# Mutating a minibinder against a YbjN domain-containing protein

The target is a YbjN domain-containing protein from Actinomycetes.

Target sequence: MVSSGPMILGPFPSRSQDEVDVTAPNESPTATGSRTALEPMSLERVEESLARLGYAFVEDEEHPDVLRARFDDYRFQFMLTGDEHGVMQTRGRWNHTVDVSRKVEMVKLCNEWNMNRIWPKVYVRRESEGLLGVYGELAADFRAGALDDQIDNSITCGLSTVIAFFHSLEERLGAELDELDD

Starting binder sequence: SKGYNKFFQPLTPEKLEEFLAKARAVLSDLPEENADEIIRDVREAIEANPGDPFDALNAVGKALLANQPLGVSKRQIGVIVNLLISAMRRR

Co-folded model of the target and the binder:
């Protein structure tokens, strides 16, 4: 069992050190908010990205390295982890729970998703007696730094793909959601 | 069902061509035949998923990974995926 490892996901972290400006070869795409050199990650940069995207968030009082937000009643967290706080994670929790009697079914569903999709990583976690929470998350390895647009894209991709997974659950469990809605 | 997503939108034909040209430029260090094949596969992946940006994004990622034997590196894949995300992002 891996006890402490990087939370880096899949083959698609943005590699910012080798990213050449291919979006505007002749000129910078914008004079503001565009960077031609990679800069270190910080929680302030994540906050600035959320603000640029127009998203409301709050700082977590118990975990100062965590920002919290809600999208379509799904709970989201944004955090920096890993060496030098350079791995940005976007994590969402589904707004329903599932009875643990369905654990095998849910594990198989998550496994199928993970096998067929690049993002997000999806899983279930026991949260209280008899209940499972359902999660999706995306980690982006910015330990070499990031451009502002890369941060914006990582947050957008994380939100979009996690919400897509939750919508797929709602479609698959449609008739059963009335029984889960309490 | 509309396939609507508040974060992404399907590419217009104009944005698709802009994206493919930028992606092609990323592959300029590869033999032309290889780069052309990769771009053809990426276009096909997008066109096979016209109503759902998430399916298109997933299909493009898979197509790029499948094309590593033609010389596209993981770094180039990351750049191309970021270009696609930027092109699909609702402003």
């Amino acid at each position: 069992m891996v006890s402490s490892g990087p939370m880096i996901l899949g083959p698609f972290p943005s590699r910012s050190q080798d990213e050449v400006d291919v979006t505007a070869p002749n000129e910078s795409p914008t004079a503001t908010g565009s960077r031609t050199a990679l800069e270190p990650m910080s929680l302030e940069r994540v906050e600035e990205s959320l603000a640029r995207l127009g998203y409301a968030f709050v700082e977590d009082e118990e975990h100062p390295d965590v920002l919290r937000a809600r999208f379509d009643d799904y709970r989201f967290q944004f955090m920096l982890t890993g060496d030098e706080h350079g791995v940005m994670q976007t994590r969402g929790r589904w707004n329903h729970t599932v009875d643990v009697s369905r654990k095998v079914e849910m594990v198989k569903l998550c496994n199928e998703w993970n096998m067929n999709r690049i993002w997000p990583k999806v899983y279930v976690r026991r949260e209280s007696e008899g209940l499972l929470g359902v999660y999706g998350e995306l980690a982006a390895d910015f330990r070499a730094g990031a451009l502002d647009d890369q941060i914006d894209n990582s947050i957008t991709c994380g939100l979009s793909t996690v919400i897509a997974f939750f919508h797929s659950l709602e479609e698959r469990l449609g008739a059963e959601l009335d029984e889960l809605d309490d | 069902s509309k396939g609507y997503n508040k974060f992404f939108q399907p590419l217009t034909p104009e944005k698709l061509e802009e994206f493919l040209a930028k992606a092609r430029a990323v592959l300029s260090d590869l033999p032309e035949e290889n780069a052309d094949e990769i771009i053809r596969d990426v276009r096909e992946a997008i066109e096979a998923n016209p109503g759902d940006p998430f399916d298109a994004l997933n299909a493009v990622g898979k197509a790029l990974l499948a094309n590593q034997p033609l010389g596209v590196s993981k770094r180039q894949i990351g750049v191309i995926v970021n270009l696609l995300i930027s092109a699909m992002r609702r402003r």

Every structure and binding effect described here is a prediction, and none comes from measurement.

## Mutant 1

The form of the binder with F to M at position 7 and N to Q at position 82 is predicted to grip the target less tightly than the starting design. One mutation replaces an aromatic ring in a loop with a flexible chain, and the other lengthens an amide side chain in helix 4. Neither design can be placed reliably on the target, so contacts offer no explanation. The starting design remains the reference, the best design so far and the parent of the next mutant.

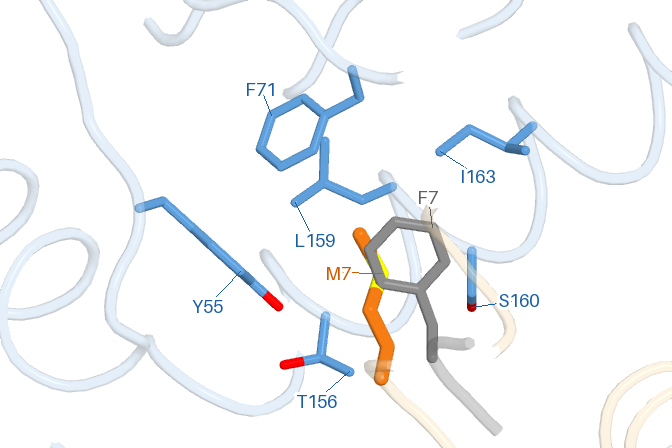
F to M at position 7, with the old side chain in gray, the new one in orange and target residues including Y55, F71 and L159 in blue. Throughout, dashed lines are the polar contacts of just the one model drawn; the text follows the consensus of the predictions, so the two can differ.

## Mutant 2

Bearing I to V at position 85, the binder is expected to bind less strongly. Valine is one carbon smaller and offers less hydrophobic surface on helix 4, but with the binding geometry uncertain, no particular contact can be blamed. The reference is unchanged.

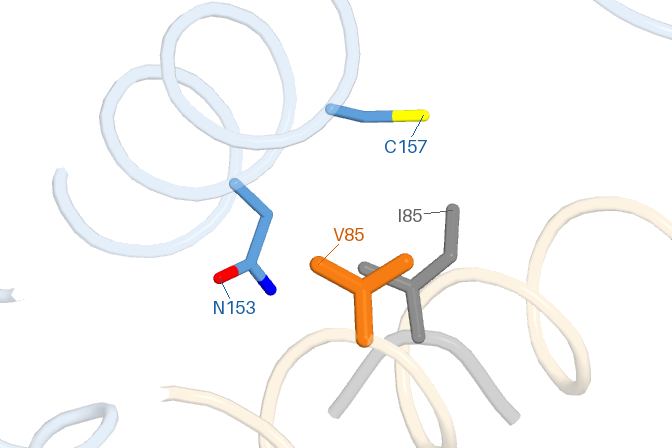
I to V at position 85, with target residues N153 and C157.

## Mutant 3

D to E at position 55 leaves the design a far stronger predicted binder. The complex now has a well-defined arrangement, in which E55 on binder helix 3 forms a salt bridge with target R117. Both acids carry the same charge, so the benefit probably comes from reach, as glutamate's extra methylene can carry the carboxylate closer to the arginine. This mutant becomes the reference.

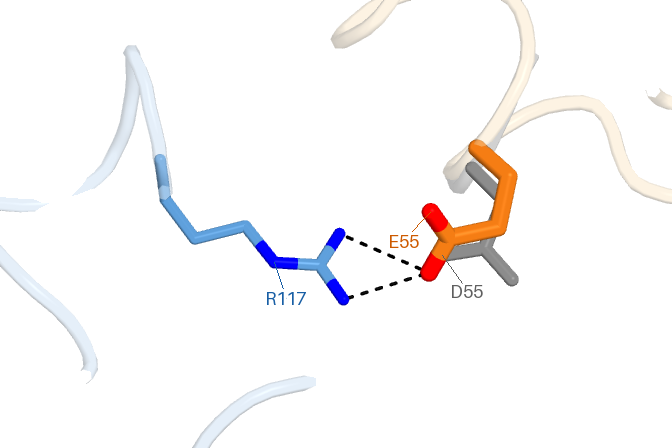
D to E at position 55, with target residue R117.

## Mutant 4

The mutant combining K to M at position 6 with R to I at position 89 is computed to bind far less tightly than the reference. Binder K6 forms a salt bridge with target D72, which methionine only grazes. Binder R89 pairs with target D149 and D152, hydrogen bonds to N153 and rests against T156, whereas isoleucine just brushes the last two.

The binder also shifts, and its S86 loses a hydrogen bond to target D149. Removing two positive loop residues that face acids is the likely cause, although their shares cannot be separated. Neither mutation is kept.

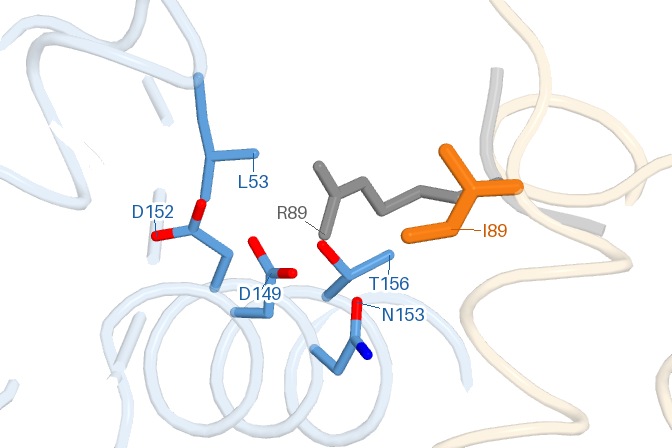
R to I at position 89, with target residues including D149, D152 and N153.

## Mutant 5

The form with R to T at position 89 grips the target less tightly in the model. Threonine is polar but short and uncharged, and it makes only glancing contact with target N153 and T156. The arginine's salt bridges disappear, as does the hydrogen bond from binder S86 to target D149. Losing this arginine is thus costly even with binder K6 intact, and the reference stands.

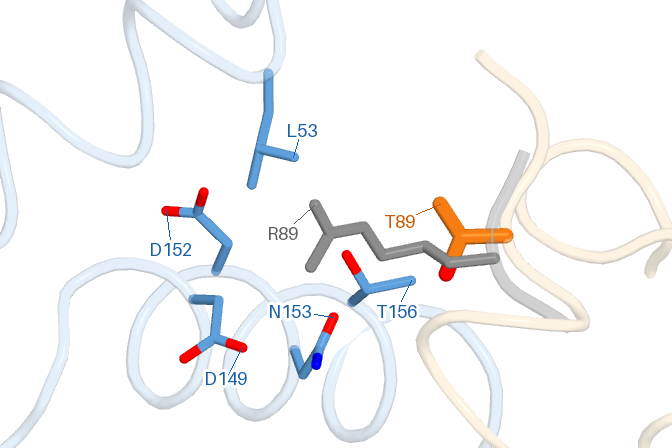
R to T at position 89, with target residues including D149, N153 and T156.

## Mutant 6

With L to R at position 57, the binder is predicted to bind far less strongly. In the reference, this helix 3 leucine lies against target W119, but the mutant has no dependable placement on the target. A long, charged side chain presumably fits poorly where a nonpolar one meets the indole ring. Leucine stays.

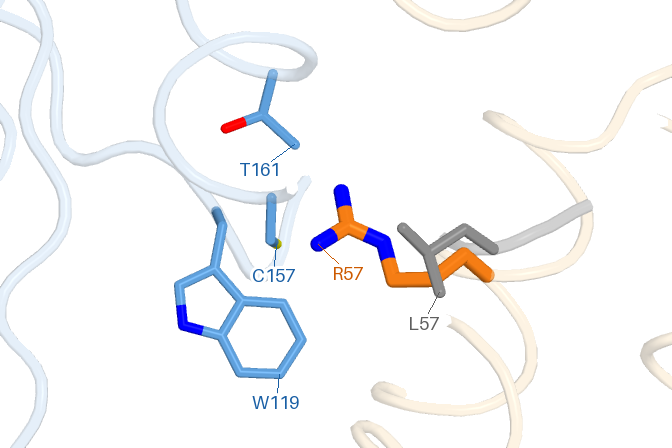
L to R at position 57, with target residues W119, C157 and T161.

## Mutant 7

F to A at position 54 makes the design a far stronger binder by prediction. The phenylalanine only skims target S160, and alanine lightly touches target S160, T161 and A164. The gains appear further along helix 3, where binder L57 now meets target C157 and binder N58 both packs against target W119 and hydrogen bonds to its backbone. Binder F7 gives up its contact with target T156.

A reasonable inference is that the bulky ring contributes little itself and keeps the helix from settling against the target. This mutant becomes the reference, carrying both A54 and E55.

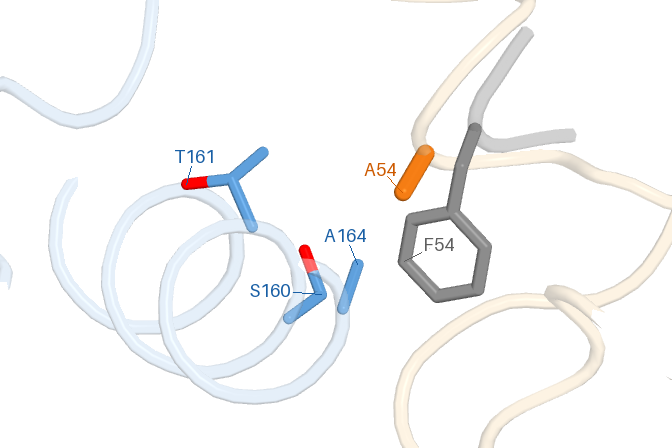
F to A at position 54, with target residues S160, T161 and A164.

## Mutant 8

Taken together, G to Q at position 78 and R to Y at position 89 are expected to give much looser binding than the reference. Glutamine, like glycine, makes only faint contact with the target's N-terminal segment. Tyrosine preserves the arginine's packing against target L53 and T156 but loses the salt bridge to D149 and the hydrogen bond to N153.

The binder moves, separating its I85 from target F12 and breaking the bond between its S86 and target D149. As in mutant 5, the missing charge is a plausible cause, though glutamine may contribute. Both mutations are dropped.

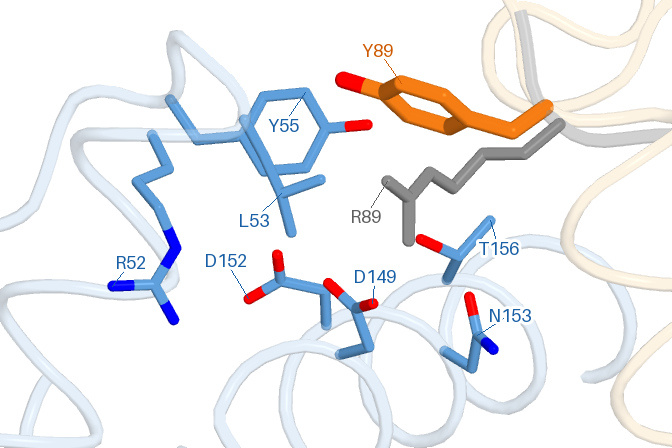
R to Y at position 89, with target residues including L53, D149 and T156.

## Mutant 9

The form with R to A at position 91 is modelled as gripping the target about as tightly as the reference. Neither side chain makes a lasting target contact from this last position in the binder. Unlike binder R89, this arginine has no steady partner to lose. The reference keeps R91.

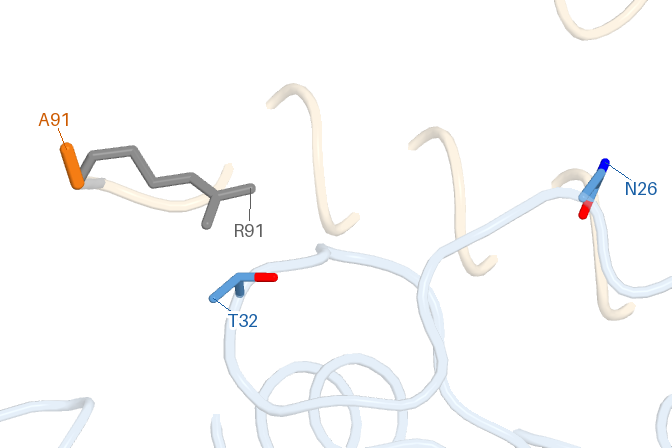
R to A at position 91, with target residues N26 and T32.

## Mutant 10

Bearing F to M at position 8 and R to E at position 75, the binder is computed to bind more strongly. The loop phenylalanine lies against target T156 and S160, while methionine retains only T156. On helix 4, position 75 scarcely reaches target P13 with either charge, and binder I85 gains packing against target T156.

These small changes do not clearly explain the improvement, and neither mutation can be credited separately. Both pass into the new reference.

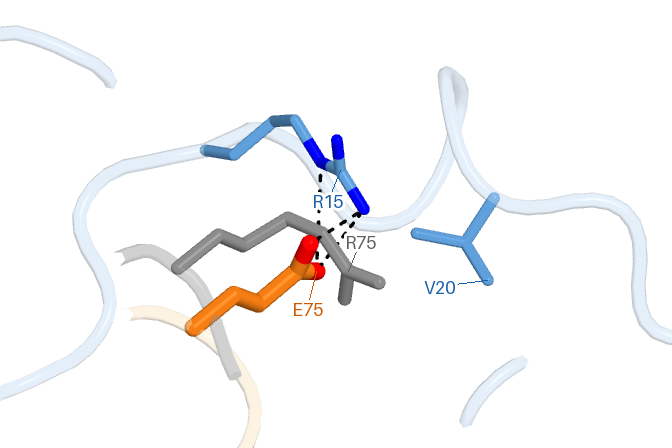
R to E at position 75, with target residues R15 and V20.

## Mutant 11

N to S at position 82 and I to M at position 85 leave the design a far weaker predicted binder. Binder N82 packs against target N153 and forms hydrogen bonds with it, including through backbone, whereas the shorter serine hardly reaches it. At position 85, methionine keeps contact with target N153 and C157 but exchanges T156 for W119.

The binder shifts, and its R89 leaves target L53 while gaining contact with D152 and a hydrogen bond to the backbone of D149. The lost asparagine bonds may outweigh these gains, but the altered shape at position 85 could matter too. The reference is retained.

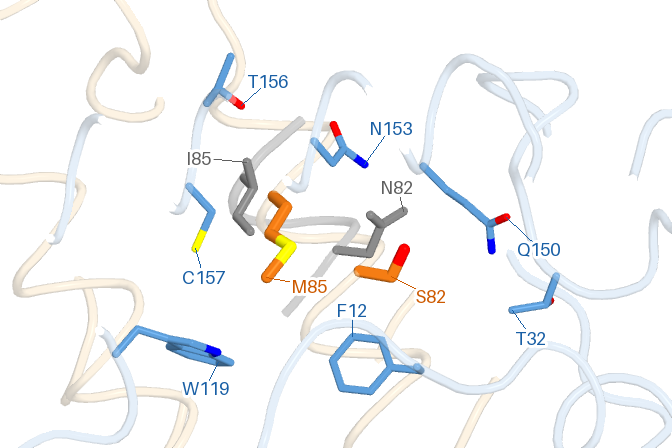
I to M at position 85 and N to S at position 82, with target residues including W119, N153 and C157.

## Mutant 12

Taken alone, N to Q at position 82 may well give binding as tight as the reference's, according to the prediction. Glutamine preserves the hydrogen bonds to target N153, while its packing moves to target Q150. Either amide appears to serve. This hints that the loss in mutant 1 comes from position 7, although the surrounding sequence differs. The reference keeps N82.

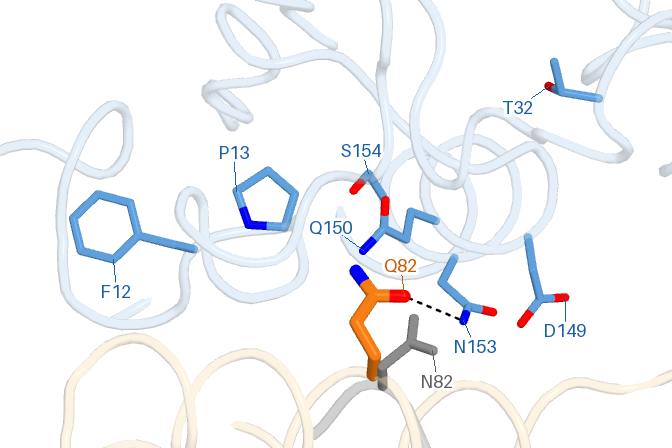
N to Q at position 82, with target residues including Q150 and N153.

## Mutant 13

The form with F to I at position 7 and L to P at position 57 is expected to grip the target less tightly. Binder F7 sits in a largely hydrophobic patch formed by target Y55, F71, L159, S160 and I163. Isoleucine picks up target T156 but loses I163 and both aromatic partners. Proline keeps the leucine's contact with target W119 but not C157, and its lack of a backbone NH may strain helix 3.

As the binder repositions, its V81 meets target P11 and its A54 loses packing against target T161. Either mutation could account for the decline, and neither is carried forward.

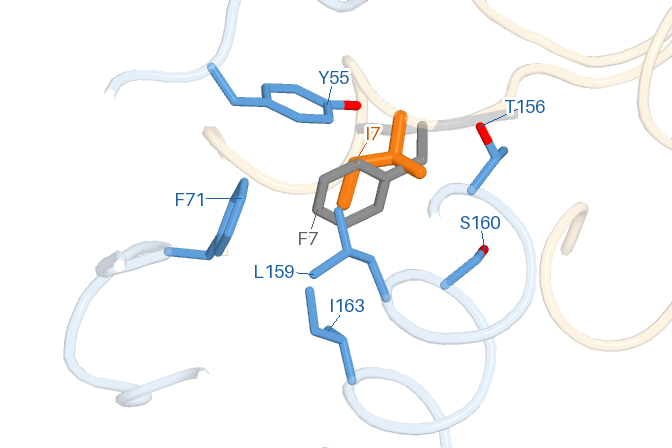
F to I at position 7, with target residues including Y55, F71 and I163.

## Mutant 14

Carrying G to F at position 78, the binder has about the same predicted binding strength. Glycine only grazes target P13, whereas the ring lies against target L9, G10, P11 and Q150. Binder K74 also gains contact with target F12. The added contacts bring no clear benefit, perhaps because most involve the target's N-terminal segment, which may be mobile. Glycine stays.

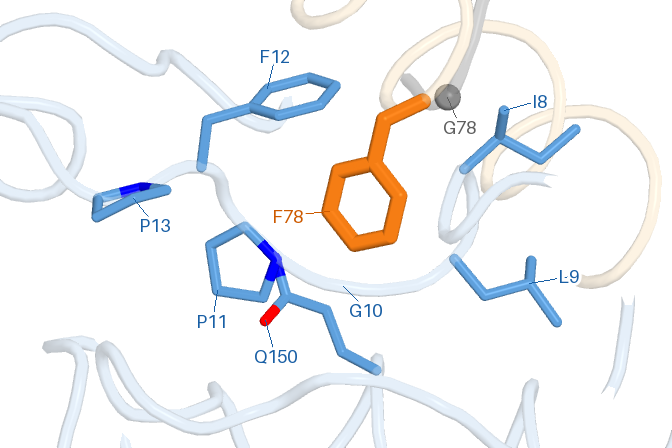
G to F at position 78, with target residues including L9, P11 and Q150.

## Mutant 15

G to Y at position 78 leaves the design about as good a binder in the model. Tyrosine covers target L9 through F12, and both packs against and hydrogen bonds to target Q150. Meanwhile, binder I85 loses target C157 and binder R89 loses target L53. Gains and losses may cancel, or, as the phenylalanine suggests, contact here may simply be worth little. The reference is unchanged.

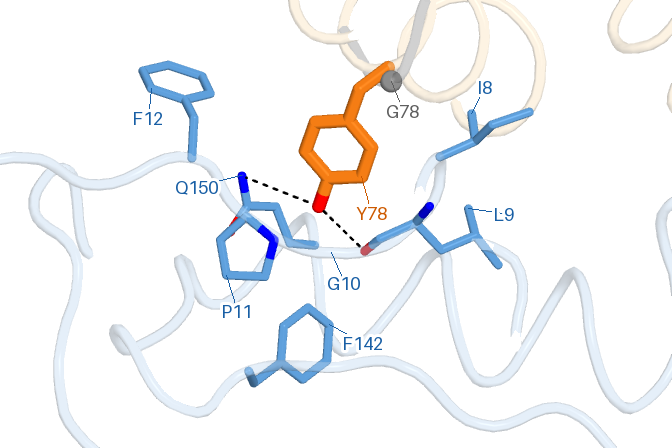
G to Y at position 78, with target residues including L9, F12 and Q150.

## Mutant 16

On its own, I to V at position 77 may well match the reference in predicted affinity. Neither residue holds a persistent target contact from this site on helix 4, so trimming a carbon probably removes little from the interface. The reference keeps I77.

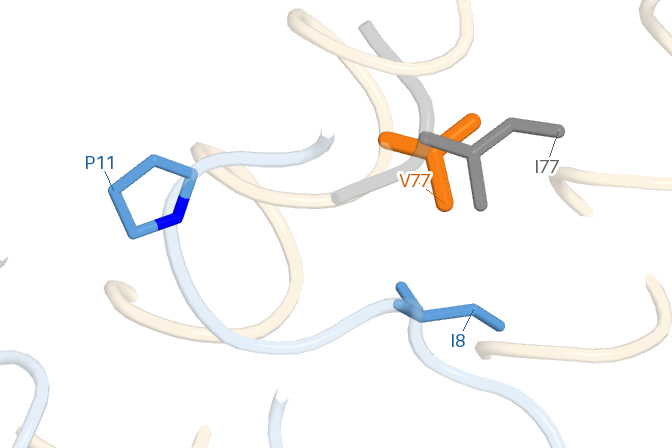
I to V at position 77, with target residues I8 and P11.

## The final design

The best design is mutant 10, which is predicted to bind far more strongly than the start through a confidently modelled interface. It carries F to M at position 8, F to A at position 54, D to E at position 55 and R to E at position 75.

Final binder sequence: SKGYNKFMQPLTPEKLEEFLAKARAVLSDLPEENADEIIRDVREAIEANPGDPAEALNAVGKALLANQPLGVSKEQIGVIVNLLISAMRRR

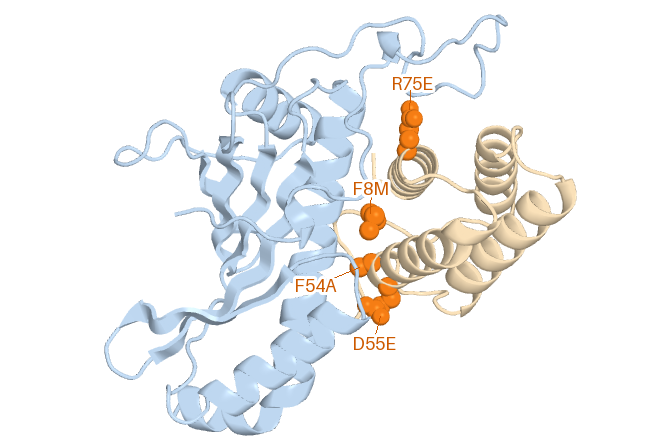
The final complex, with the target in pale blue, the binder in pale orange and the side chains that differ from the start as orange spheres.

## What this target wants from a binder

The predictions favor complementary charges on side chains long enough to reach their partners. Binder E55 pairs with target R117, and binder R89 with target D149. Binder K6 pairs with target D72, although its contribution is not tested alone.

On helix 3, they favor a small residue at position 54 and a nonpolar leucine at 57 against target W119 and C157, with binder N58 bonding to the target backbone nearby. On helix 4, either amide at position 82 engages target N153, and isoleucine is the preferred residue of those tried at 85. An aromatic ring at binder position 7 appears to suit the patch around target Y55 and F71, though that evidence comes from double mutants. Binder M8 and E75 are likewise supported only as a pair.

The predictions argue against a bulky ring at position 54, arginine or possibly proline at 57, a neutral residue at 89, and serine at 82 combined with methionine at 85. Aromatic rings at 78 and smaller side chains at 77 or 91 make little computed difference.